# Side-chain replacements in a minibinder against an SCP2 domain

Target, an SCP2 domain-containing protein from Actinomycetota: MSKWLSQEWLDETRKMAEGQPDRPGASARMQYVVTGAPDGDIEYYWVLENGKILESQLGRLDDAEVTLTTGYDDAMKIQKGELDANAAFMQGKVKVTGNMAKVMSLLPITNSPEYKQLQAEISAITEF

Starting binder, 76 residues: MSKEEKINEIIEEALKLLENVPGFAKYKEEIREEIKKMPVEEQKELAFILLEMLYEFDPENRKRIRELLRKLREIQ

The predicted pose of the binder on its target:
Amino acid sequence: MSKWLSQEWLDETRKMAEGQPDRPGASARMQYVVTGAPDGDIEYYWVLENGKILESQLGRLDDAEVTLTTGYDDAMKIQKGELDANAAFMQGKVKVTGNMAKVMSLLPITNSPEYKQLQAEISAITEF
Amino acid sequence: MSKEEKINEIIEEALKLLENVPGFAKYKEEIREEIKKMPVEEQKELAFILLEMLYEFDPENRKRIRELLRKLREIQ
């Protein structure tokens, strides 16, 4: 069990994601912002290459192509599987700034059976 | 028509429907260009995902969206 959105959680989830299928051309430099967490906003980023997470770190990525911003409670519901990520996206609960087309190009990954299984496994090891 | 051309026609229909979703309309051209870079099977997967999202979001167009989903399933 690792605390949600800690560096340890980011490291463990990146390691768990190593088994995901290769996705040629699915590369992005993505900033995440979770607002309104108990101790303040949490910033972290992913560097994706061909569907694999090369980097997963707390902090800011200077050359991020896109930023995804979500409120703490909504982000928690998404992580727990209580709020569908696509629905949250369409409802404006996930704010996208920057390269929207890059986010759209990643949807086949985030909607795949392999990714959904991974999210269930991540939720199971997450301490909320 | 080739497999890719059939998928592209359905993607264009989905992009037209996305124009009604706040925050998407101004990115239509960028999204189209990015989709073309994807492998054909991923383009097909994306088309399914977009249409399913639109089905839930846009009840007025559900009949049309269901028809597009059926056409997409038949593409091999």

The site was a largely nonpolar helical surface that included target Phe89, Met90, Met100, Met104, Leu107 and Pro108. The binder covered it with its second and third helices and the loop between them. All structures and effects described here came from prediction, and no binding was measured.

## The connecting loop and third helix

Trial 1 put arginine in place of Met38 and methionine in place of Ile49. The substitutions sharply reduced predicted affinity. Met38, in the loop, had rested on target Ser105 and Pro108, and Ile49, in the third helix, on target Leu107, Pro108 and Asn111. The variant had no reliable pose, and either replacement could have been responsible.

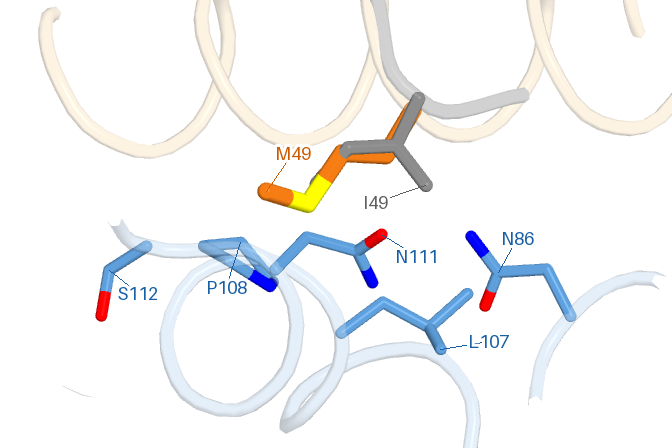
Methionine in place of Ile49, laid onto the starting pose near target Leu107, Pro108 and Asn111, with the old side chain gray, the new one orange and the target blue. Only one of the repeated predictions is pictured each time, with dashes for its possible hydrogen bonds; the discussion ignores those that don't recur across predictions.

Trial 2 put phenylalanine in place of Leu18 and alanine in place of Leu46. Together they greatly lowered computed affinity. Leu18, in the first helix, had only grazed target Met104, while Leu46, in the third, had covered target Leu107 and Pro108. Alanine may have been too short to do the same, but no dependable pose emerged to show it.

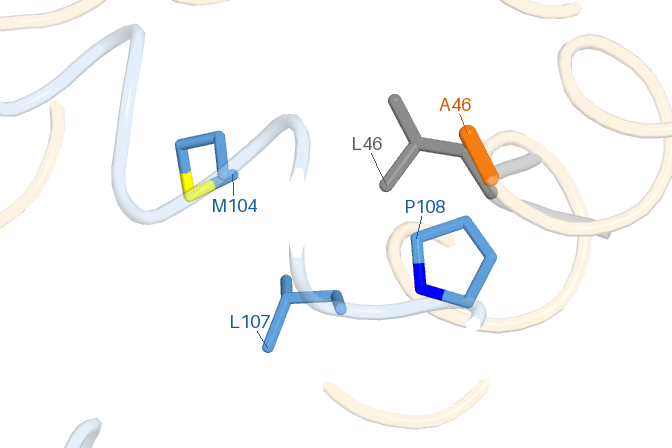
Alanine in place of Leu46, laid onto the starting pose near target Met104, Leu107 and Pro108.

## The second helix and neighboring positions

Trial 3 put arginine in place of Gly23 and isoleucine in place of Leu50. The variant gained a great deal of predicted affinity. Gly23, in the second helix, had scarcely reached target Met100. Arginine hydrogen-bonded to the backbone of target Phe89 and Val94 and lay against Phe89 and Gly92, as suits a long side chain tipped with hydrogen-bond donors. Ile50, in the third helix, kept leucine's contact with target Met104. The new bonds were a plausible cause, though not isolated here. Both replacements were carried forward.

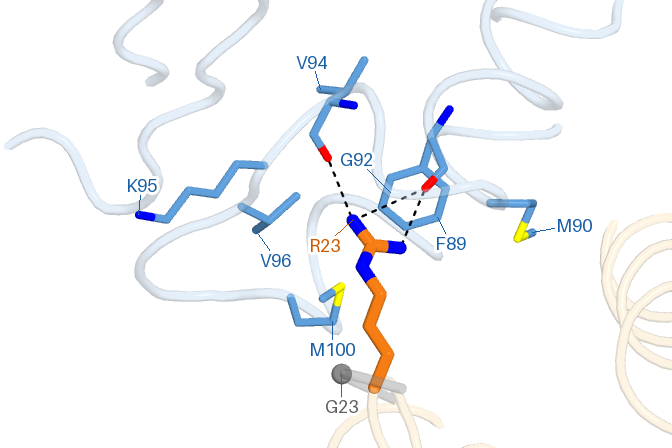
Arginine in place of Gly23, with target Phe89, Gly92, Val94 and Met100.

Trial 4 put glutamine in place of Glu30 and phenylalanine in place of Lys36, both in the second helix. Predicted binding deteriorated relative to the best design so far. Position 30 brushed target Ala101 before and after, with glutamine also grazing Asn99, and position 36 never made lasting contact. These contacts did not explain the loss.

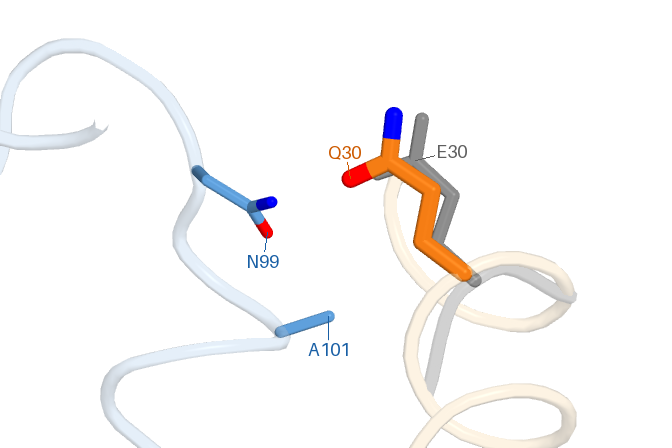
Glutamine in place of Glu30, with target Asn99 and Ala101.

## Contacts around target Leu107 and Phe89

Trial 5 put isoleucine in place of Met38 and valine in place of Ile49. According to the prediction, the variant bound far worse. Position 38 moved from target Ser105 to Gly25, and valine kept target Leu107 and Asn111 but lost Pro108. Binder Leu46 left target Met104 and Leu107, and binder Lys37 approached the like-charged target Lys102. The binder appeared to have shifted, through either replacement or both.

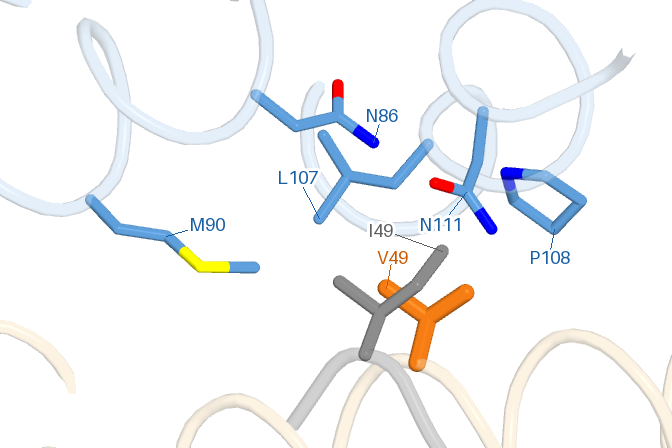
Valine in place of Ile49, with target Leu107, Pro108 and Asn111.

Trial 6 put isoleucine in place of binder Arg23 and tryptophan in place of Ile50. The substitutions greatly reduced modelled affinity, leaving no credible pose. Isoleucine could not supply arginine's hydrogen bonds to the target backbone, and tryptophan may have been too bulky beside target Met104. The two effects could not be separated.

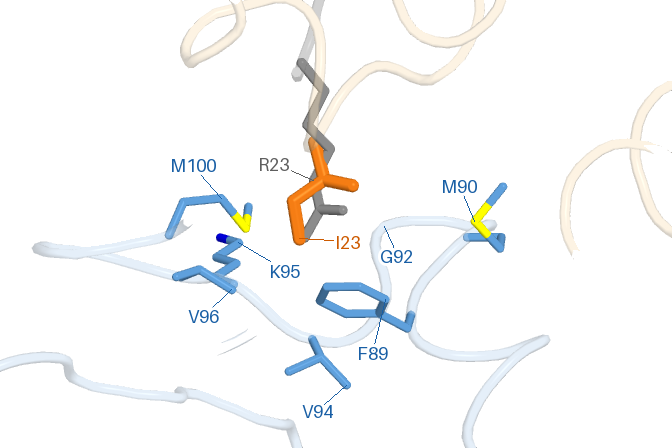
Isoleucine in place of binder Arg23, with target Phe89, Gly92 and Val94.

## The third helix and target Met90 and Asn111

Trial 7 put tyrosine in place of Met53. This raised predicted affinity. Both side chains lay against target Met90, but an aromatic ring may have offered its sulfur-containing side chain a broader, firmer surface. Binder Glu45 also gained a hydrogen bond to target Asn111, while binder Leu46 and Ile49 lost contact with target Pro108. Tyr53 joined the best design so far.

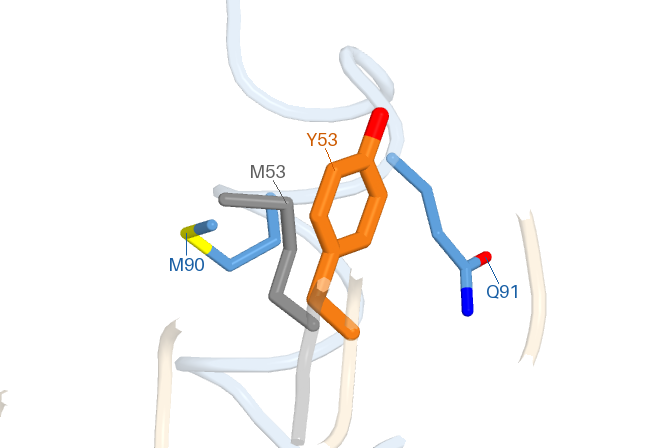
Tyrosine in place of Met53, with target Met90 and Gln91.

Trial 8 put tyrosine in place of Ile49. The variant lost much of its computed affinity. Isoleucine had touched target Leu107 and Asn111, whereas tyrosine hydrogen-bonded to target Asn86 and Asn111 and left Leu107. Binder Phe57 also lost target Gln91. The added hydrogen bonds apparently did not compensate for the poorer nonpolar fit.

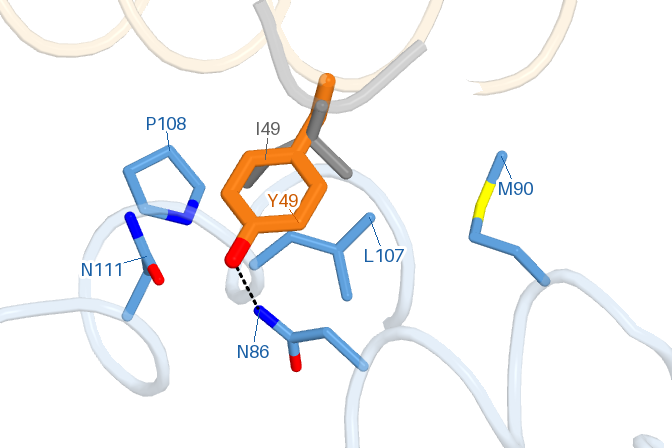
Tyrosine in place of Ile49, with target Asn86, Leu107 and Asn111.

## The surface around target Met104

Trial 9 put methionine in place of Phe24, in the second helix. Binding was predicted to deteriorate sharply. The ring had spanned target Phe89, Met90, Met100 and Met104, of which methionine retained only Met104. Neighboring binder Arg23 also lost its bond to target Val94 and its contact with Met100. A flexible chain seemed a poor substitute for a broad, rigid ring.

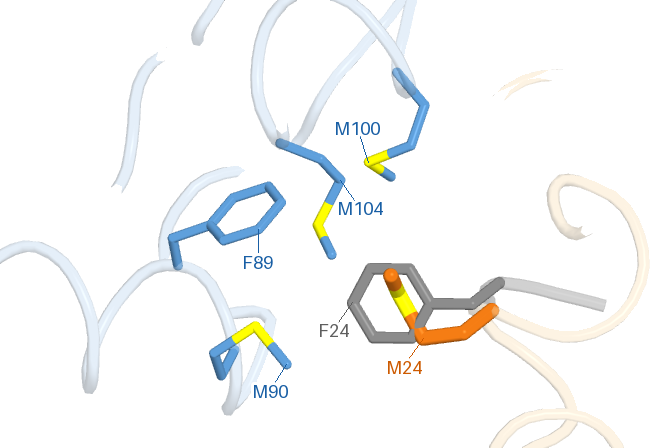
Methionine in place of Phe24, with target Phe89, Met90, Met100 and Met104.

Trial 10 put phenylalanine in place of Leu46. According to the prediction, the variant bound worse than the best design so far. Leucine had bridged target Met104 and Leu107, but phenylalanine reached only Met104. Binder Ile50 lost target Met104 and binder Phe57 lost target Gln91, suggesting that the larger side chain displaced the third helix.

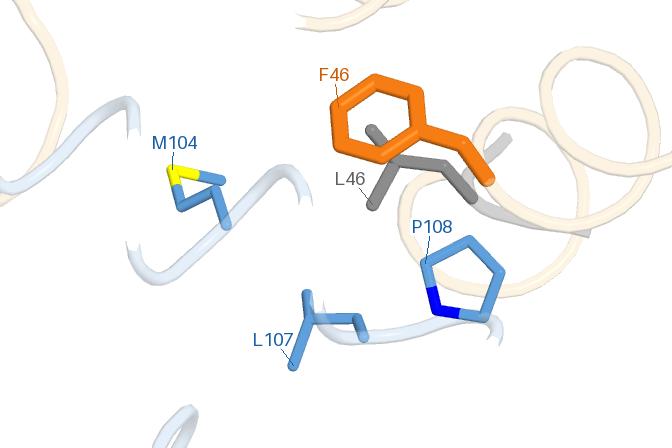
Phenylalanine in place of Leu46, with target Met104, Leu107 and Pro108.

Trial 11 put glutamine in place of Glu30 and methionine in place of Leu46. The substitutions sharply reduced expected affinity. Gln30 again only skimmed target Asn99 and Ala101. Met46 kept target Met104 but exchanged Leu107 for Pro108. That exchange was the more obvious suspect, although glutamine could also have contributed.

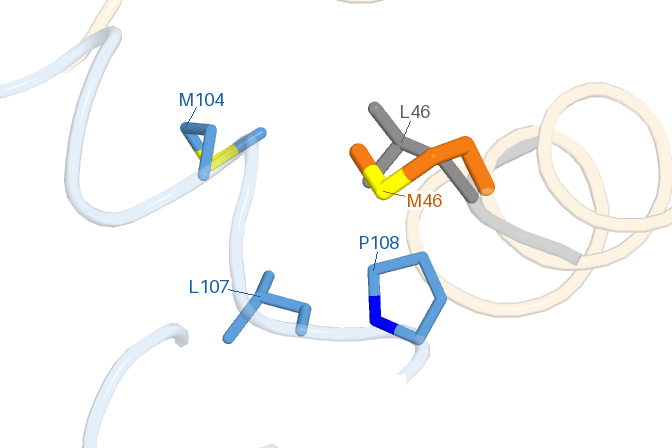
Methionine in place of Leu46, with target Met104, Leu107 and Pro108.

## The target backbone at Phe89 and Val94

Trial 12 put glycine in place of binder Arg23. This greatly lowered predicted affinity, and no reliable pose remained. Glycine had no side chain to bond with target Phe89 and Val94 or to cover Gly92 and Met100. Because Ile50 stayed in place, this reversal isolated arginine's importance and suggested that it had supplied much of the gain in trial 3.

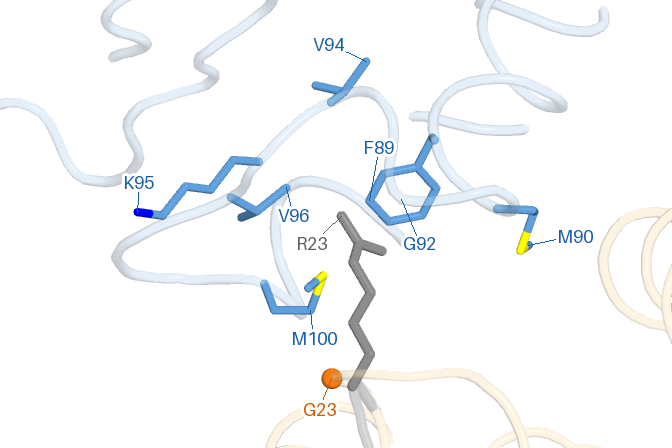
Glycine in place of binder Arg23, with target Phe89, Gly92, Val94 and Met100.

## Nonpolar side chains of the second and third helices

Trial 13 put leucine in place of Ile31, in the second helix. The variant roughly kept its predicted affinity. Both isomers touched target Ala101 and Met104, so the position seemed to tolerate different branching at equal size. The best design so far retained Ile31.

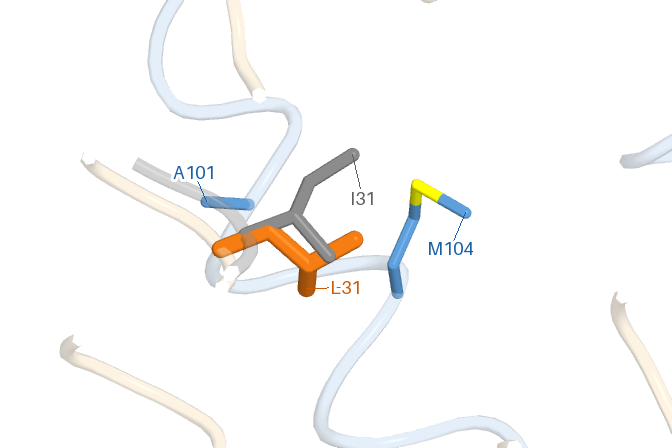
Leucine in place of Ile31, with target Ala101 and Met104.

Trial 14 put tyrosine in place of Leu46. Modelled binding deteriorated greatly. Tyrosine touched target Met104 and Pro108 but, like phenylalanine and methionine, missed Leu107. Binder Ile50 lost target Met104, and the salt bridge from binder Glu34 to target Lys102 disappeared. The position appeared to need leucine's shape more than additional bulk.

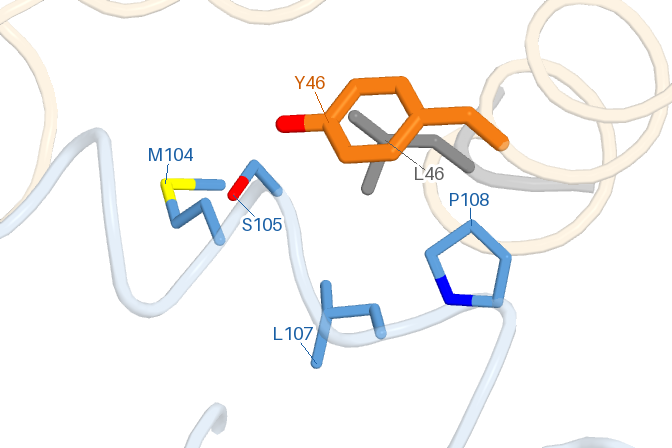
Tyrosine in place of Leu46, with target Met104, Leu107 and Pro108.

Trial 15 put leucine in place of Ile31 and methionine in place of Leu46. According to the prediction, the variant bound far worse. Leu31 kept target Met104 but lost Ala101, and Met46 again traded target Leu107 for Pro108. Since Leu31 alone had been about neutral, Met46 was the likelier cause.

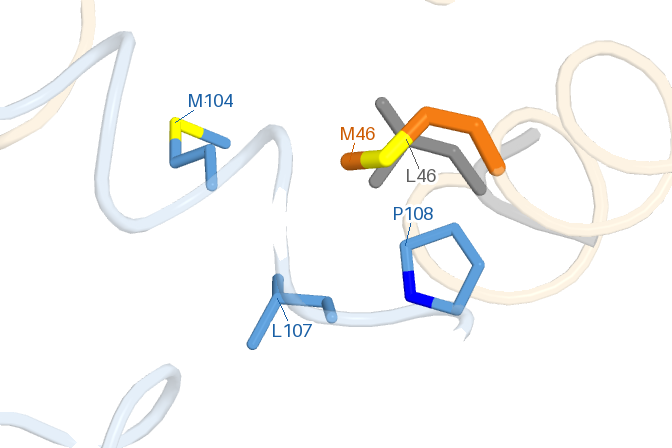
Methionine in place of Leu46, with target Met104, Leu107 and Pro108.

Trial 16 put methionine in place of Phe24 and phenylalanine in place of Tyr27, also in the second helix. The substitutions greatly reduced predicted affinity. Met24 this time retained the ring's contacts with target Phe89, Met90, Met100 and Met104, and position 27 stayed on Met100. The contacts therefore did not explain the loss. Met24 had been costly alone, and the effect of removing the Tyr27 hydroxyl remained unknown.

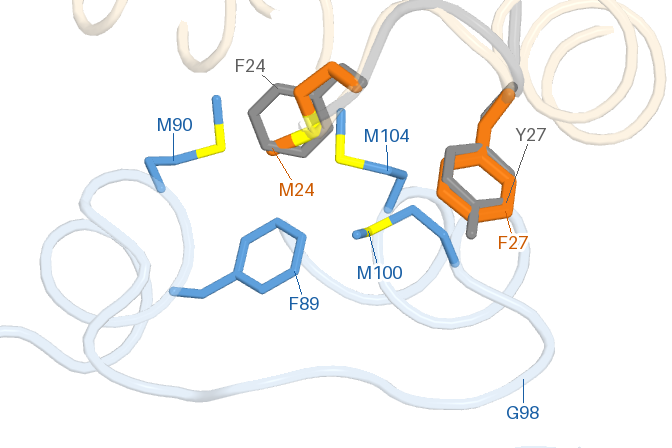
Methionine in place of Phe24 and phenylalanine in place of Tyr27, with target Phe89, Met90, Met100 and Met104.

## The interface as a whole

The best design overall came from trial 7 and carried Arg23, Ile50 and Tyr53. It was predicted to bind far better than the starting design, with a confidently modelled interface.

Final binder: MSKEEKINEIIEEALKLLENVPRFAKYKEEIREEIKKMPVEEQKELAFIILEYLYEFDPENRKRIRELLRKLREIQ

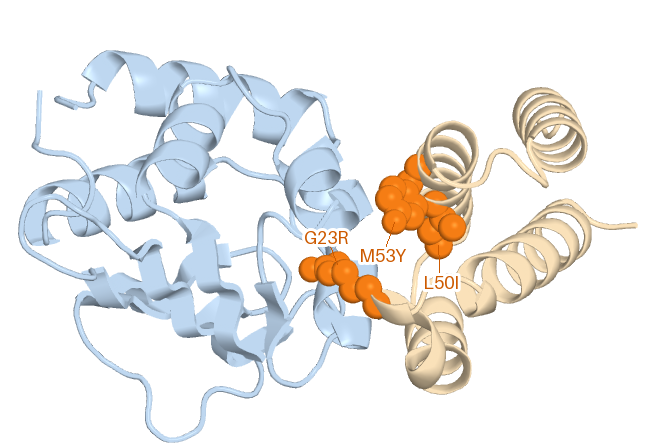
The final complex, with the target pale blue, the binder pale orange and the side chains that differ from the start as orange spheres.

The predictions favored arginine at binder position 23, reaching the backbone of target Phe89 and Val94, and phenylalanine at 24, spanning target Phe89, Met90, Met100 and Met104. They favored leucine at 46, bridging target Met104 and Leu107, and tyrosine at 53, against target Met90. Isoleucine fared best at 49, beside target Leu107, while position 31 accepted isoleucine or leucine. Ile50 lay on target Met104, but its own benefit was never isolated.

Around this core, binder Glu34, Glu42 and Glu45 made polar contacts with target Lys102, Arg23 and Asn111, respectively, though none was varied. The predictions argued against removing the arginine at 23, putting methionine at 24 or 46, and placing aromatic rings at 46 or 49, even where a ring brought new hydrogen bonds.